Researcher: The target is a DUF6891 domain-containing protein from Corynebacterium.

Its sequence: MNDQTTEKAQHLIDSGEIDDVLDELGQRILNGAIVELEEATEHLVEQLLNSRLDCRDTRGSVTDVSEVLARHVWGNCERTARRWADQTTDADRLLAAFAALRDAGIVSGMFTNWRAMDIPPESRGAVLIRRDEWQDLSFLRRRRLPVSFAGVTEDEAEIGLELTRAFREAGLAASAPNHGKVTVRVLWKWHVPELANA

The starting minibinder: MSTEEKEAMEKIYSLQMKFVNNSDPDKKQKLLIEVLEIMKDFLPPEEVDELYEGIKDKNNLEDVSDEILKALDKYEEQ

Co-folded model of the target and the binder:
């Protein structure tokens, strides 16, 4: 690690001038929108290049500084998430519901929209959490998460009932299907992987 | 919730995110003090006083932050 890169990153942390950028990254790590360190690094590279916060040349590249910053933010997120490491969380319950649906032939995932989702034509149906809905999930505040569903080989109404059932069987407070969505109330505590496990 | 109350809640959650992203115990303590000053208008004085007592020991800051979040969740559920 270049000493000047580490000093530049530490200066940015200490000065507070990019706190809003670091706070947003921490939010995305803590809610599972960003699940890999490389992804976190790329997020920071984009934000720092767009903001022009670094007015002067340094020996470190924006990428090298961003990697140090991403590791710093990730470490804080790991420490925070350790507080629920031994708990079954609403995030765990939702992932368990999705696993049950997958076993029953209903695909699921987080995507920008339906077009971005790869849905095998033999699927019974599909379940989508929109990326912009996932981004608002937080451990700081309980949220209502709308989850979209669609029929593929089966009727959409049947997929909606099965989604509600799967959520409720997993222990989530899920609504009945309404206008192509099931809403679930969640306090979103994400299990953040330790960097040694990457 | 009033507009003033909504703004206060947004400020509290913003400060809590800064708390999460900070590793300096002194700065973390100051952030929780700011949170508690805002919360004085929402919570019973006895509860706020207990939380203030808790943040005097910098080893308790994470626990106090958790109690604050629980209190806010209860407040919003009413």
């Amino acid at each position: 690690m270049n000493d000047q890169t580490t000093e530049k990153a530490q200066h940015l942390i200490d000065s507070g001038e990019i706190d809003d950028v670091l706070d947003e990254l921490g939010q995305r790590i803590l809610n599972g929108a960003i699940v890999e360190l490389e992804e976190a690094t790329e997020h920071l590279v984009e934000q720092l290049l767009n903001s022009r916060l670094d007015c002067r040349d340094t020996r470190g590249s924006v990428t090298d500084v961003s990697e140090v910053l991403a590791r710093h933010v990730w470490g804080n997120c790991e420490r925070t998430a350790r507080r629920w490491a031994d708990q079954t969380t609403d995030a765990d319950r939702l992932l368990a519901a999705f696993a049950a649906l997958r076993d029953a032939g209903i695909v699921s995932g987080m995507f920008t929209n339906w077009r971005a989702m790869d849905i095998p034509p033999e699927s019974r149906g599909a379940v989508l959490i929109r990326r912009d809905e996932w981004q608002d999930l937080s451990f700081l505040r309980r949220r209502r998460l709308p989850v979209s569903f669609a029929g593929v080989t089966e009727d959409e109404a049947e997929i909606g009932l099965e989604l509600t059932r799967a959520f409720r069987e997993a222990g989530l407070a899920a609504s009945a299907p309404n206008h192509g969505k099931v809403t679930v109330r969640v306090l979103w505590k994400w299990h953040v992987p330790e960097l040694a496990n990457a | 919730m009033s507009t003033e109350e909504k703004e206060a809640m947004e400020k509290i959650y913003s400060l809590q995110m800064k708390f999460v992203n900070n590793s300096d115990p002194d700065k973390k303590q100051k952030l929780l003090i700011e949170v508690l000053e805002i919360m004085k208008d929402f919570l019973p004085p006895e509860e706020v006083d207990e939380l203030y007592e808790g943040i005097k020991d910098k080893n308790n800051l994470e626990d106090v932050s958790d109690e604050i979040l629980k209190a806010l969740d209860k407040y919003e559920e009413q």

Modeller: All structures and effects on binding here are computed, not measured.

Researcher: With the starting binder as the template, our running best, which way do S23N, E62Q and D73Y together move binding?

Modeller: Downward, as predicted, so the template stays. Binder N23 gains hydrogen bonds to target N76 and R79, but Q62 only grazes target R83, and Y73 trades a salt bridge with target R142 for packing and a hydrogen bond at L140. No single mutation can be blamed.

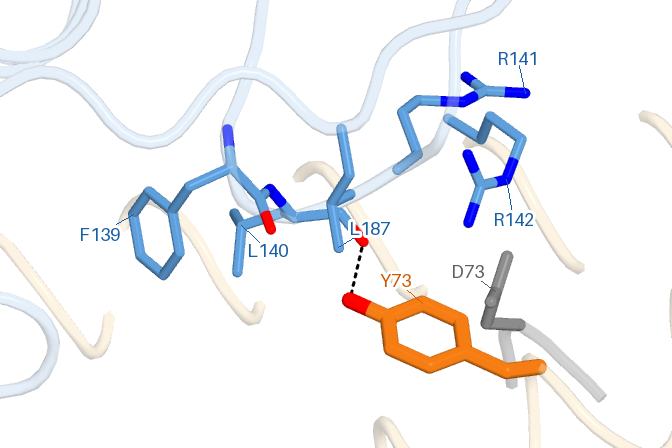
D73Y near target L140, R141 and R142, with the old side chain gray, the new one orange and target residues blue. Throughout, dashed lines are the polar contacts of just the one model drawn; some don't hold up in repeat predictions, and the text doesn't count them.

Researcher: Does E62R hold the target more firmly than the template does?

Modeller: No, about as firmly in the model, and a tie keeps the template. This helix 4 position still rests against target R83, now positive beside positive. The pose shifts and binder K18 loses its salt bridges, at no evident cost.

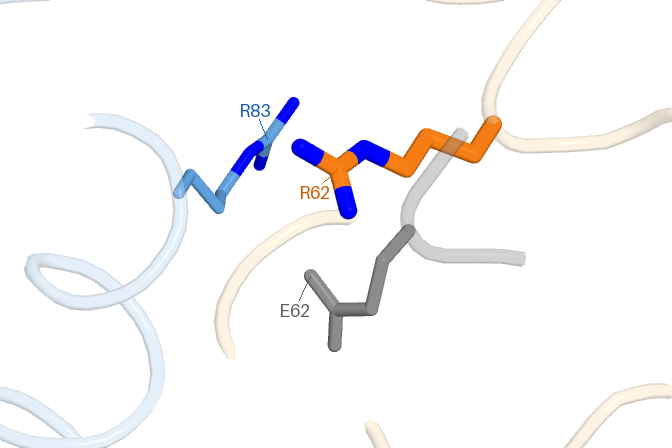
E62R beside target R83.

Researcher: Does T3E help or hurt?

Modeller: Neither, by prediction. At the start of helix 1, neither side chain keeps contact with the target.

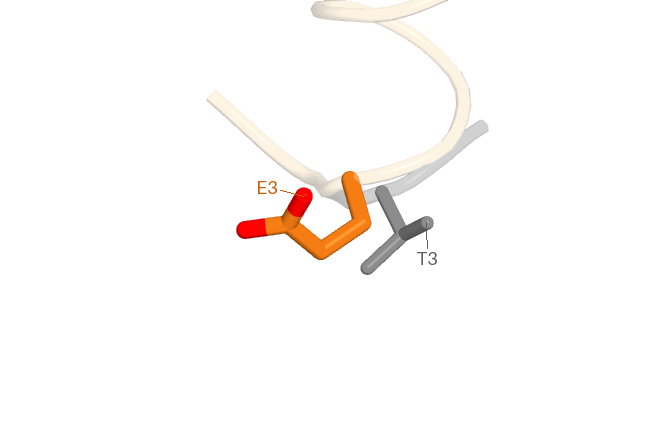
T3E, with no target residue close enough to draw.

Researcher: In what direction, if any, does K18F move binding?

Modeller: Downward, in the model. The helix 1 lysine forms salt bridges with target D20 and D23, whereas phenylalanine merely lies against D23. Since the E62R design loses those bridges harmlessly, the trouble may be putting a greasy ring against an acidic patch.

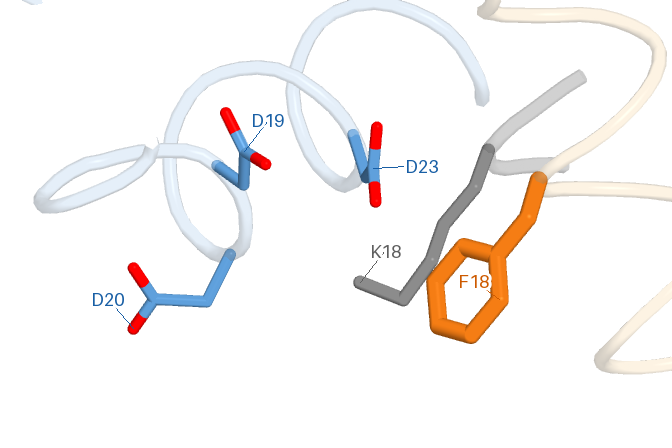
K18F beside target D19, D20 and D23.

Researcher: Is the target bound more firmly with M9F?

Modeller: No, predicted binding is similar. The helix 1 methionine only brushes target R141 and phenylalanine makes no lasting contact, so little seems at stake.

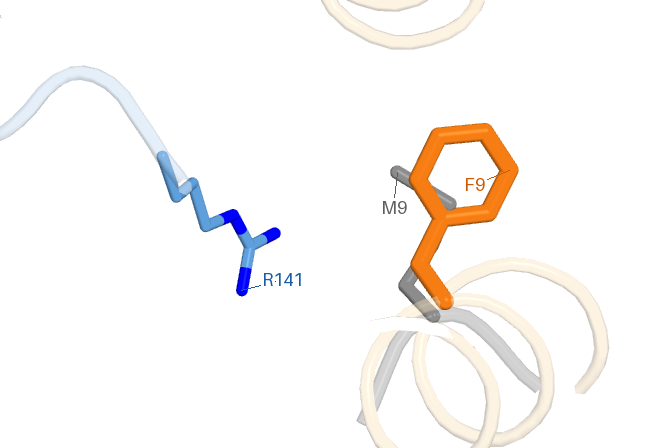
M9F near target R141.

Researcher: Do E10D, V20K and D66N together help or hurt?

Modeller: They hurt predicted binding badly, and the binder can no longer be placed reliably. In the template, E10 and D66 pair with target R141 and R83, while V20 nestles against target T80 and F139. Burying a charge there could be costly, as could shortening one acid and neutralizing another, but these effects cannot be separated.

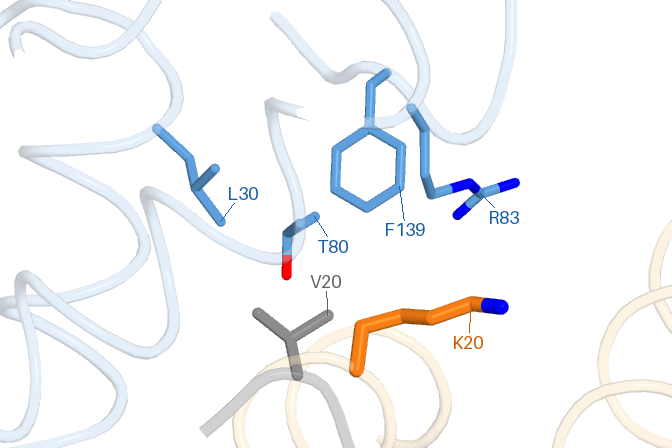
V20K among target L30, T80, R83 and F139.

Researcher: Which way does D49N move binding?

Modeller: Predicted binding stays put. Acid or amide, this helix 3 residue has no stable target partner.

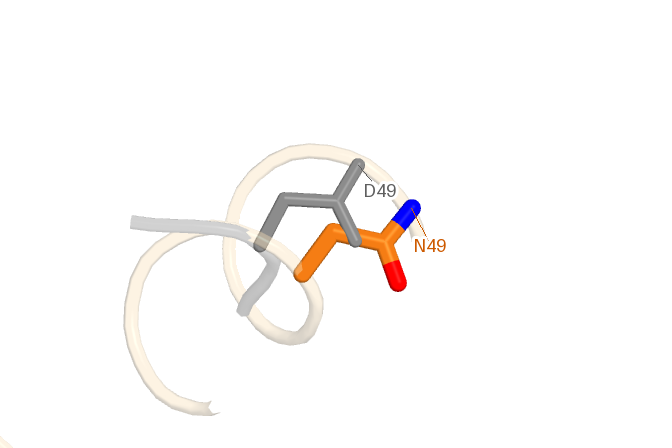
D49N, with no target residue within drawing range.

Researcher: Does D66Q give a firmer hold?

Modeller: No, the modelled hold is about equal. Glutamine in helix 4 gives up the salt bridge to target R83, and binder K18 loses its bridges too. The acid at 66 therefore looks dispensable in this template.

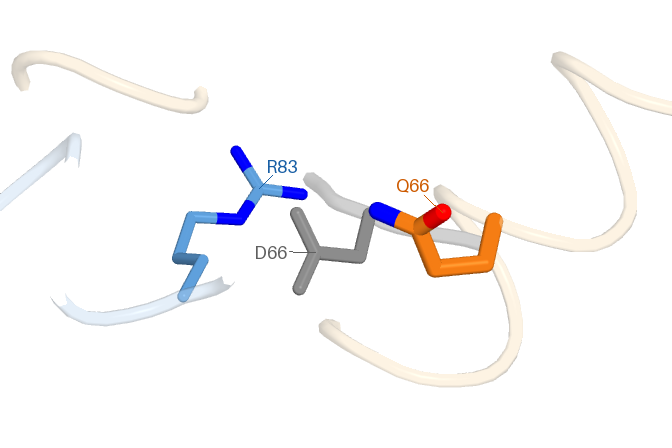
D66Q beside target R83.

Researcher: Does N21R help or hurt?

Modeller: Neither, as computed. The helix 1 asparagine hydrogen-bonds to target D23. Arginine forms salt bridges with target D19 and D23, touches L22 and keeps the backbone hydrogen bond to N76. The cost of ordering and desolvating a long side chain may cancel those gains.

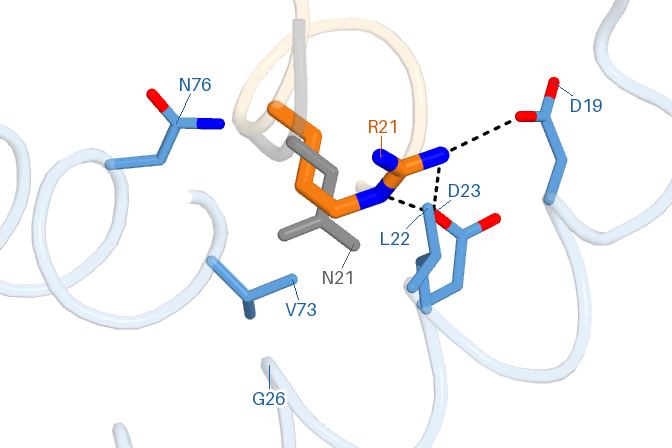
N21R among target D19, L22, D23 and N76.

Researcher: Where does E77D take binding?

Modeller: Nowhere much, by prediction. The shorter acid, near the end of helix 4, still makes the salt bridge to target R185.

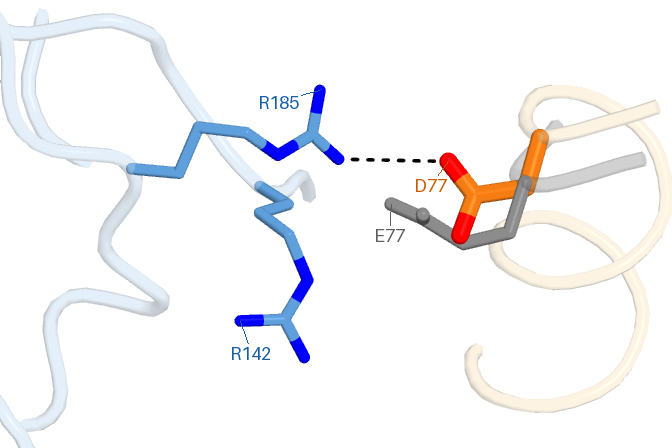
E77D near target R142 and R185.

Researcher: Does S23H leave the target more firmly bound?

Modeller: No, about as firmly in the model. Like serine, histidine in this binder loop only skims target N76 and R79. The pose shifts, costing binder K18 its salt bridges and N21 its backbone hydrogen bond, yet the outcome does not reflect those losses.

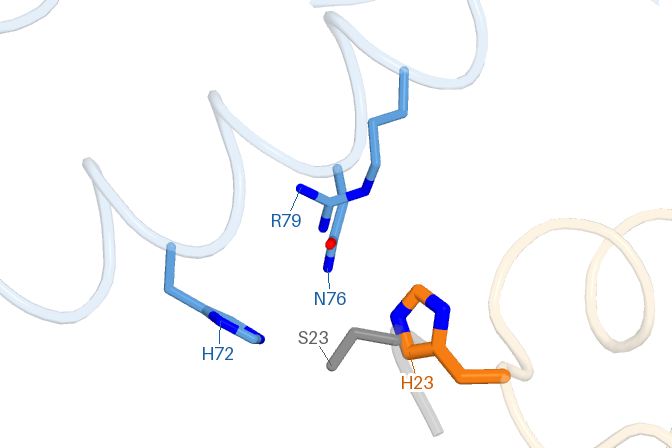
S23H near target H72, N76 and R79.

Researcher: Does I33V help or hurt?

Modeller: It is predicted to do neither. It trims a helix 2 side chain that has no persistent target contact before or after.

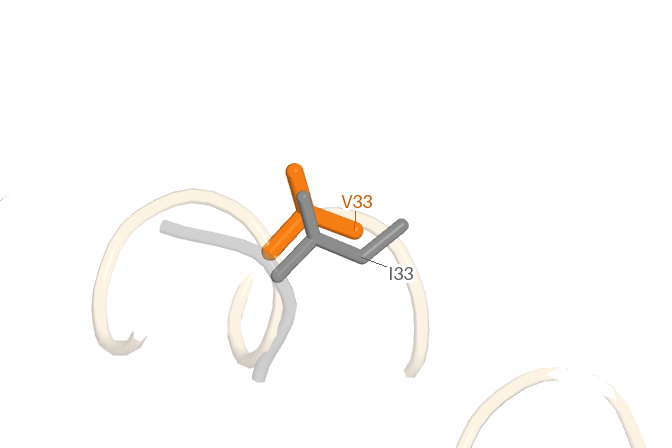
I33V, with no target residue near enough to show.

Researcher: In what direction does S23D move binding?

Modeller: Upward, in the prediction, and this design becomes the template. Both serine and aspartate only lightly touch target H72, N76 and R79, so the contacts do not explain the gain. Longer-range attraction to R79 is plausible, and would fit the lack of improvement in the histidine and asparagine designs.

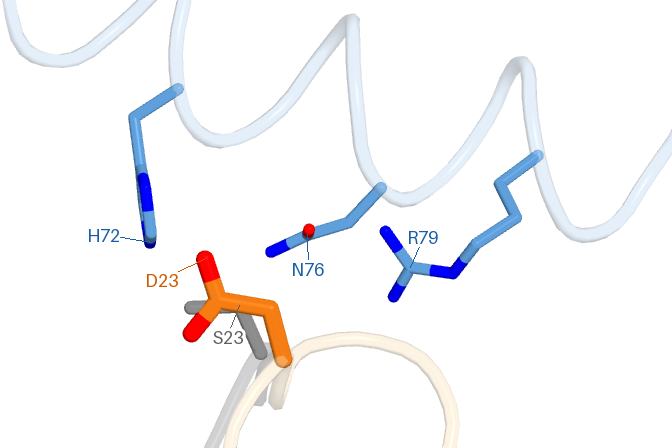
S23D near target H72, N76 and R79.

Researcher: Do N21D, N22Q and E62L together tighten the new template's hold?

Modeller: No, the predicted hold is far weaker, so they are dropped. Binder D21 puts a negative charge beside target D23, where asparagine offers a hydrogen bond. In the loop, Q22 loses a faint contact with target R79, and binder Q16 comes away from target L140. Binder L62 does settle against target R83, and binder D23 pairs with target R79. Repulsion at 21 is a reasonable suspect, given that arginine is tolerated there, but it is not tested alone.

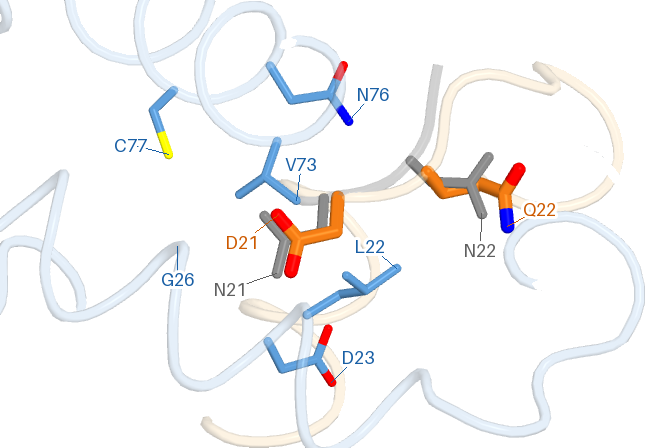
N21D and N22Q near target L22, D23, V73 and N76.

Researcher: Do S14K, D66E and L69E together help or hurt?

Modeller: They help predicted binding, and all three join the template. Position 14, in helix 1, makes no lasting contact either way. In helix 4, E66 keeps the salt bridge to target R83 and adds packing. E69 lies against target F139 and L140, as leucine does, while also pairing with R83. Glutamate may suit this spot because its carbon stem can pack while its tip reaches the arginine. Elsewhere, binder Y13 gains hydrogen bonds to target Q27 and S138, and binder D63 loses its bridge to R83. The credit belongs to the set.

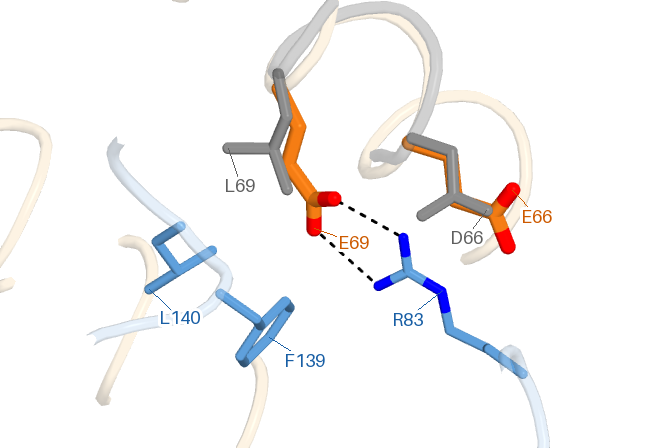
L69E and D66E beside target R83, F139 and L140.

Researcher: Which way does K18R move binding?

Modeller: Upward, as modelled, so it enters the template. Lysine pairs with target D20 and D23; arginine keeps both, adds a bridge to D19, and lies against D19 and D23. Its broad, positive guanidinium group probably spans this acidic cluster better, supplying the charge that phenylalanine lacks. The gain comes despite binder E77 losing bridges to target R142 and R185.

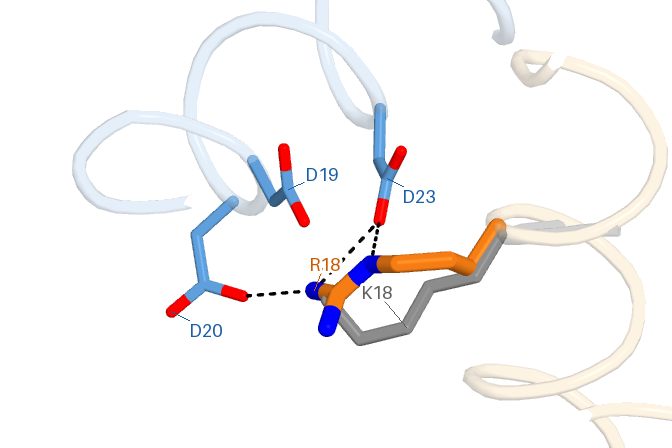
K18R beside target D19, D20 and D23.

Researcher: Is the target held more firmly with E66V?

Modeller: No, about as firmly by prediction, so E66 stays. Valine loses the salt bridge and most of the contact with target R83, and binder E69 slips off target F139. Perhaps E69 is partner enough for R83.

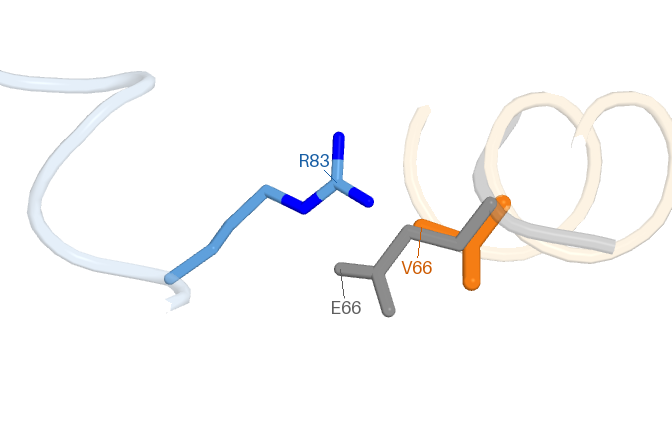
E66V beside target R83.

Researcher: Does E76V help or hurt?

Modeller: Neither, in the model, and the template is unchanged. This helix 4 glutamate now only grazes target R141, so valine's lack of contact probably forfeits little.

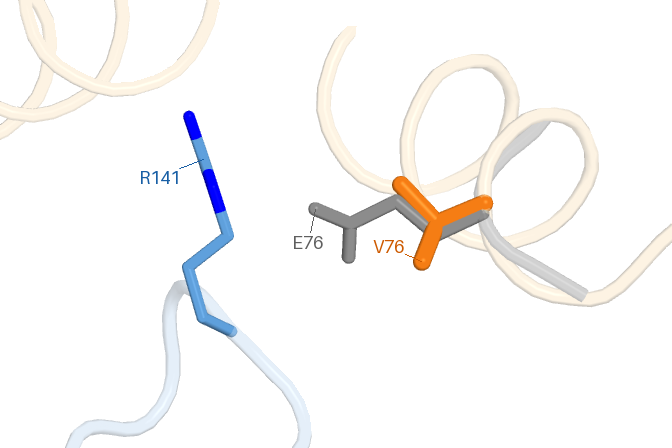
E76V near target R141.

Researcher: Which design is best overall?

Modeller: The one carrying S14K, K18R, S23D, D66E and L69E. It has a confidently modelled interface and is predicted to bind far better than the starting design.

Its sequence: MSTEEKEAMEKIYKLQMRFVNNDDPDKKQKLLIEVLEIMKDFLPPEEVDELYEGIKDKNNLEDVSEEIEKALDKYEEQ

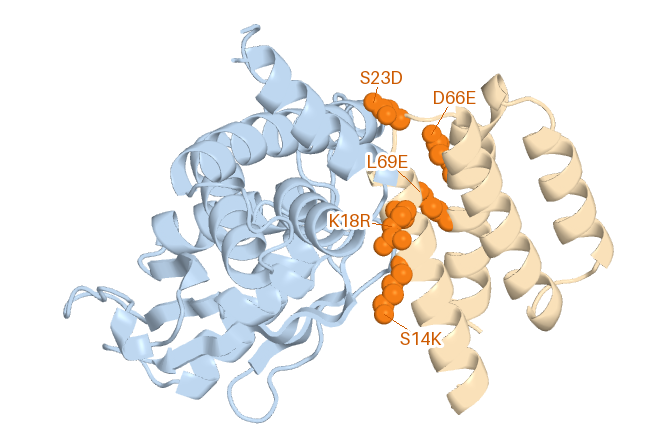
The whole final complex, with the target pale blue, the binder pale orange and side chains that differ from the start as orange spheres.

Researcher: What does this target want from a binder?

Modeller: The predictions favor an uncharged center flanked by complementary charges. In helix 1, binder Y13, Q16, M17 and V20 cover the target's S138 to R141 loop and nearby Q27 and T80, though none is mutated alone. Position 18 does best with arginine facing target D19, D20 and D23, while 21 accepts asparagine or arginine. Aspartate is preferred at binder loop position 23, near target R79.

In helix 4, the favored design has E69 packing against the target loop while pairing with R83, and D73 pairing with target R142. Binder positions 62, 66, 76 and 77 tolerate the single mutations tried, so not every salt bridge appears to matter.

The predictions argue against phenylalanine at binder position 18. Less certainly, because they appear only in combined designs, an acid at 21, lysine at 20 and tyrosine at 73 are also worth avoiding.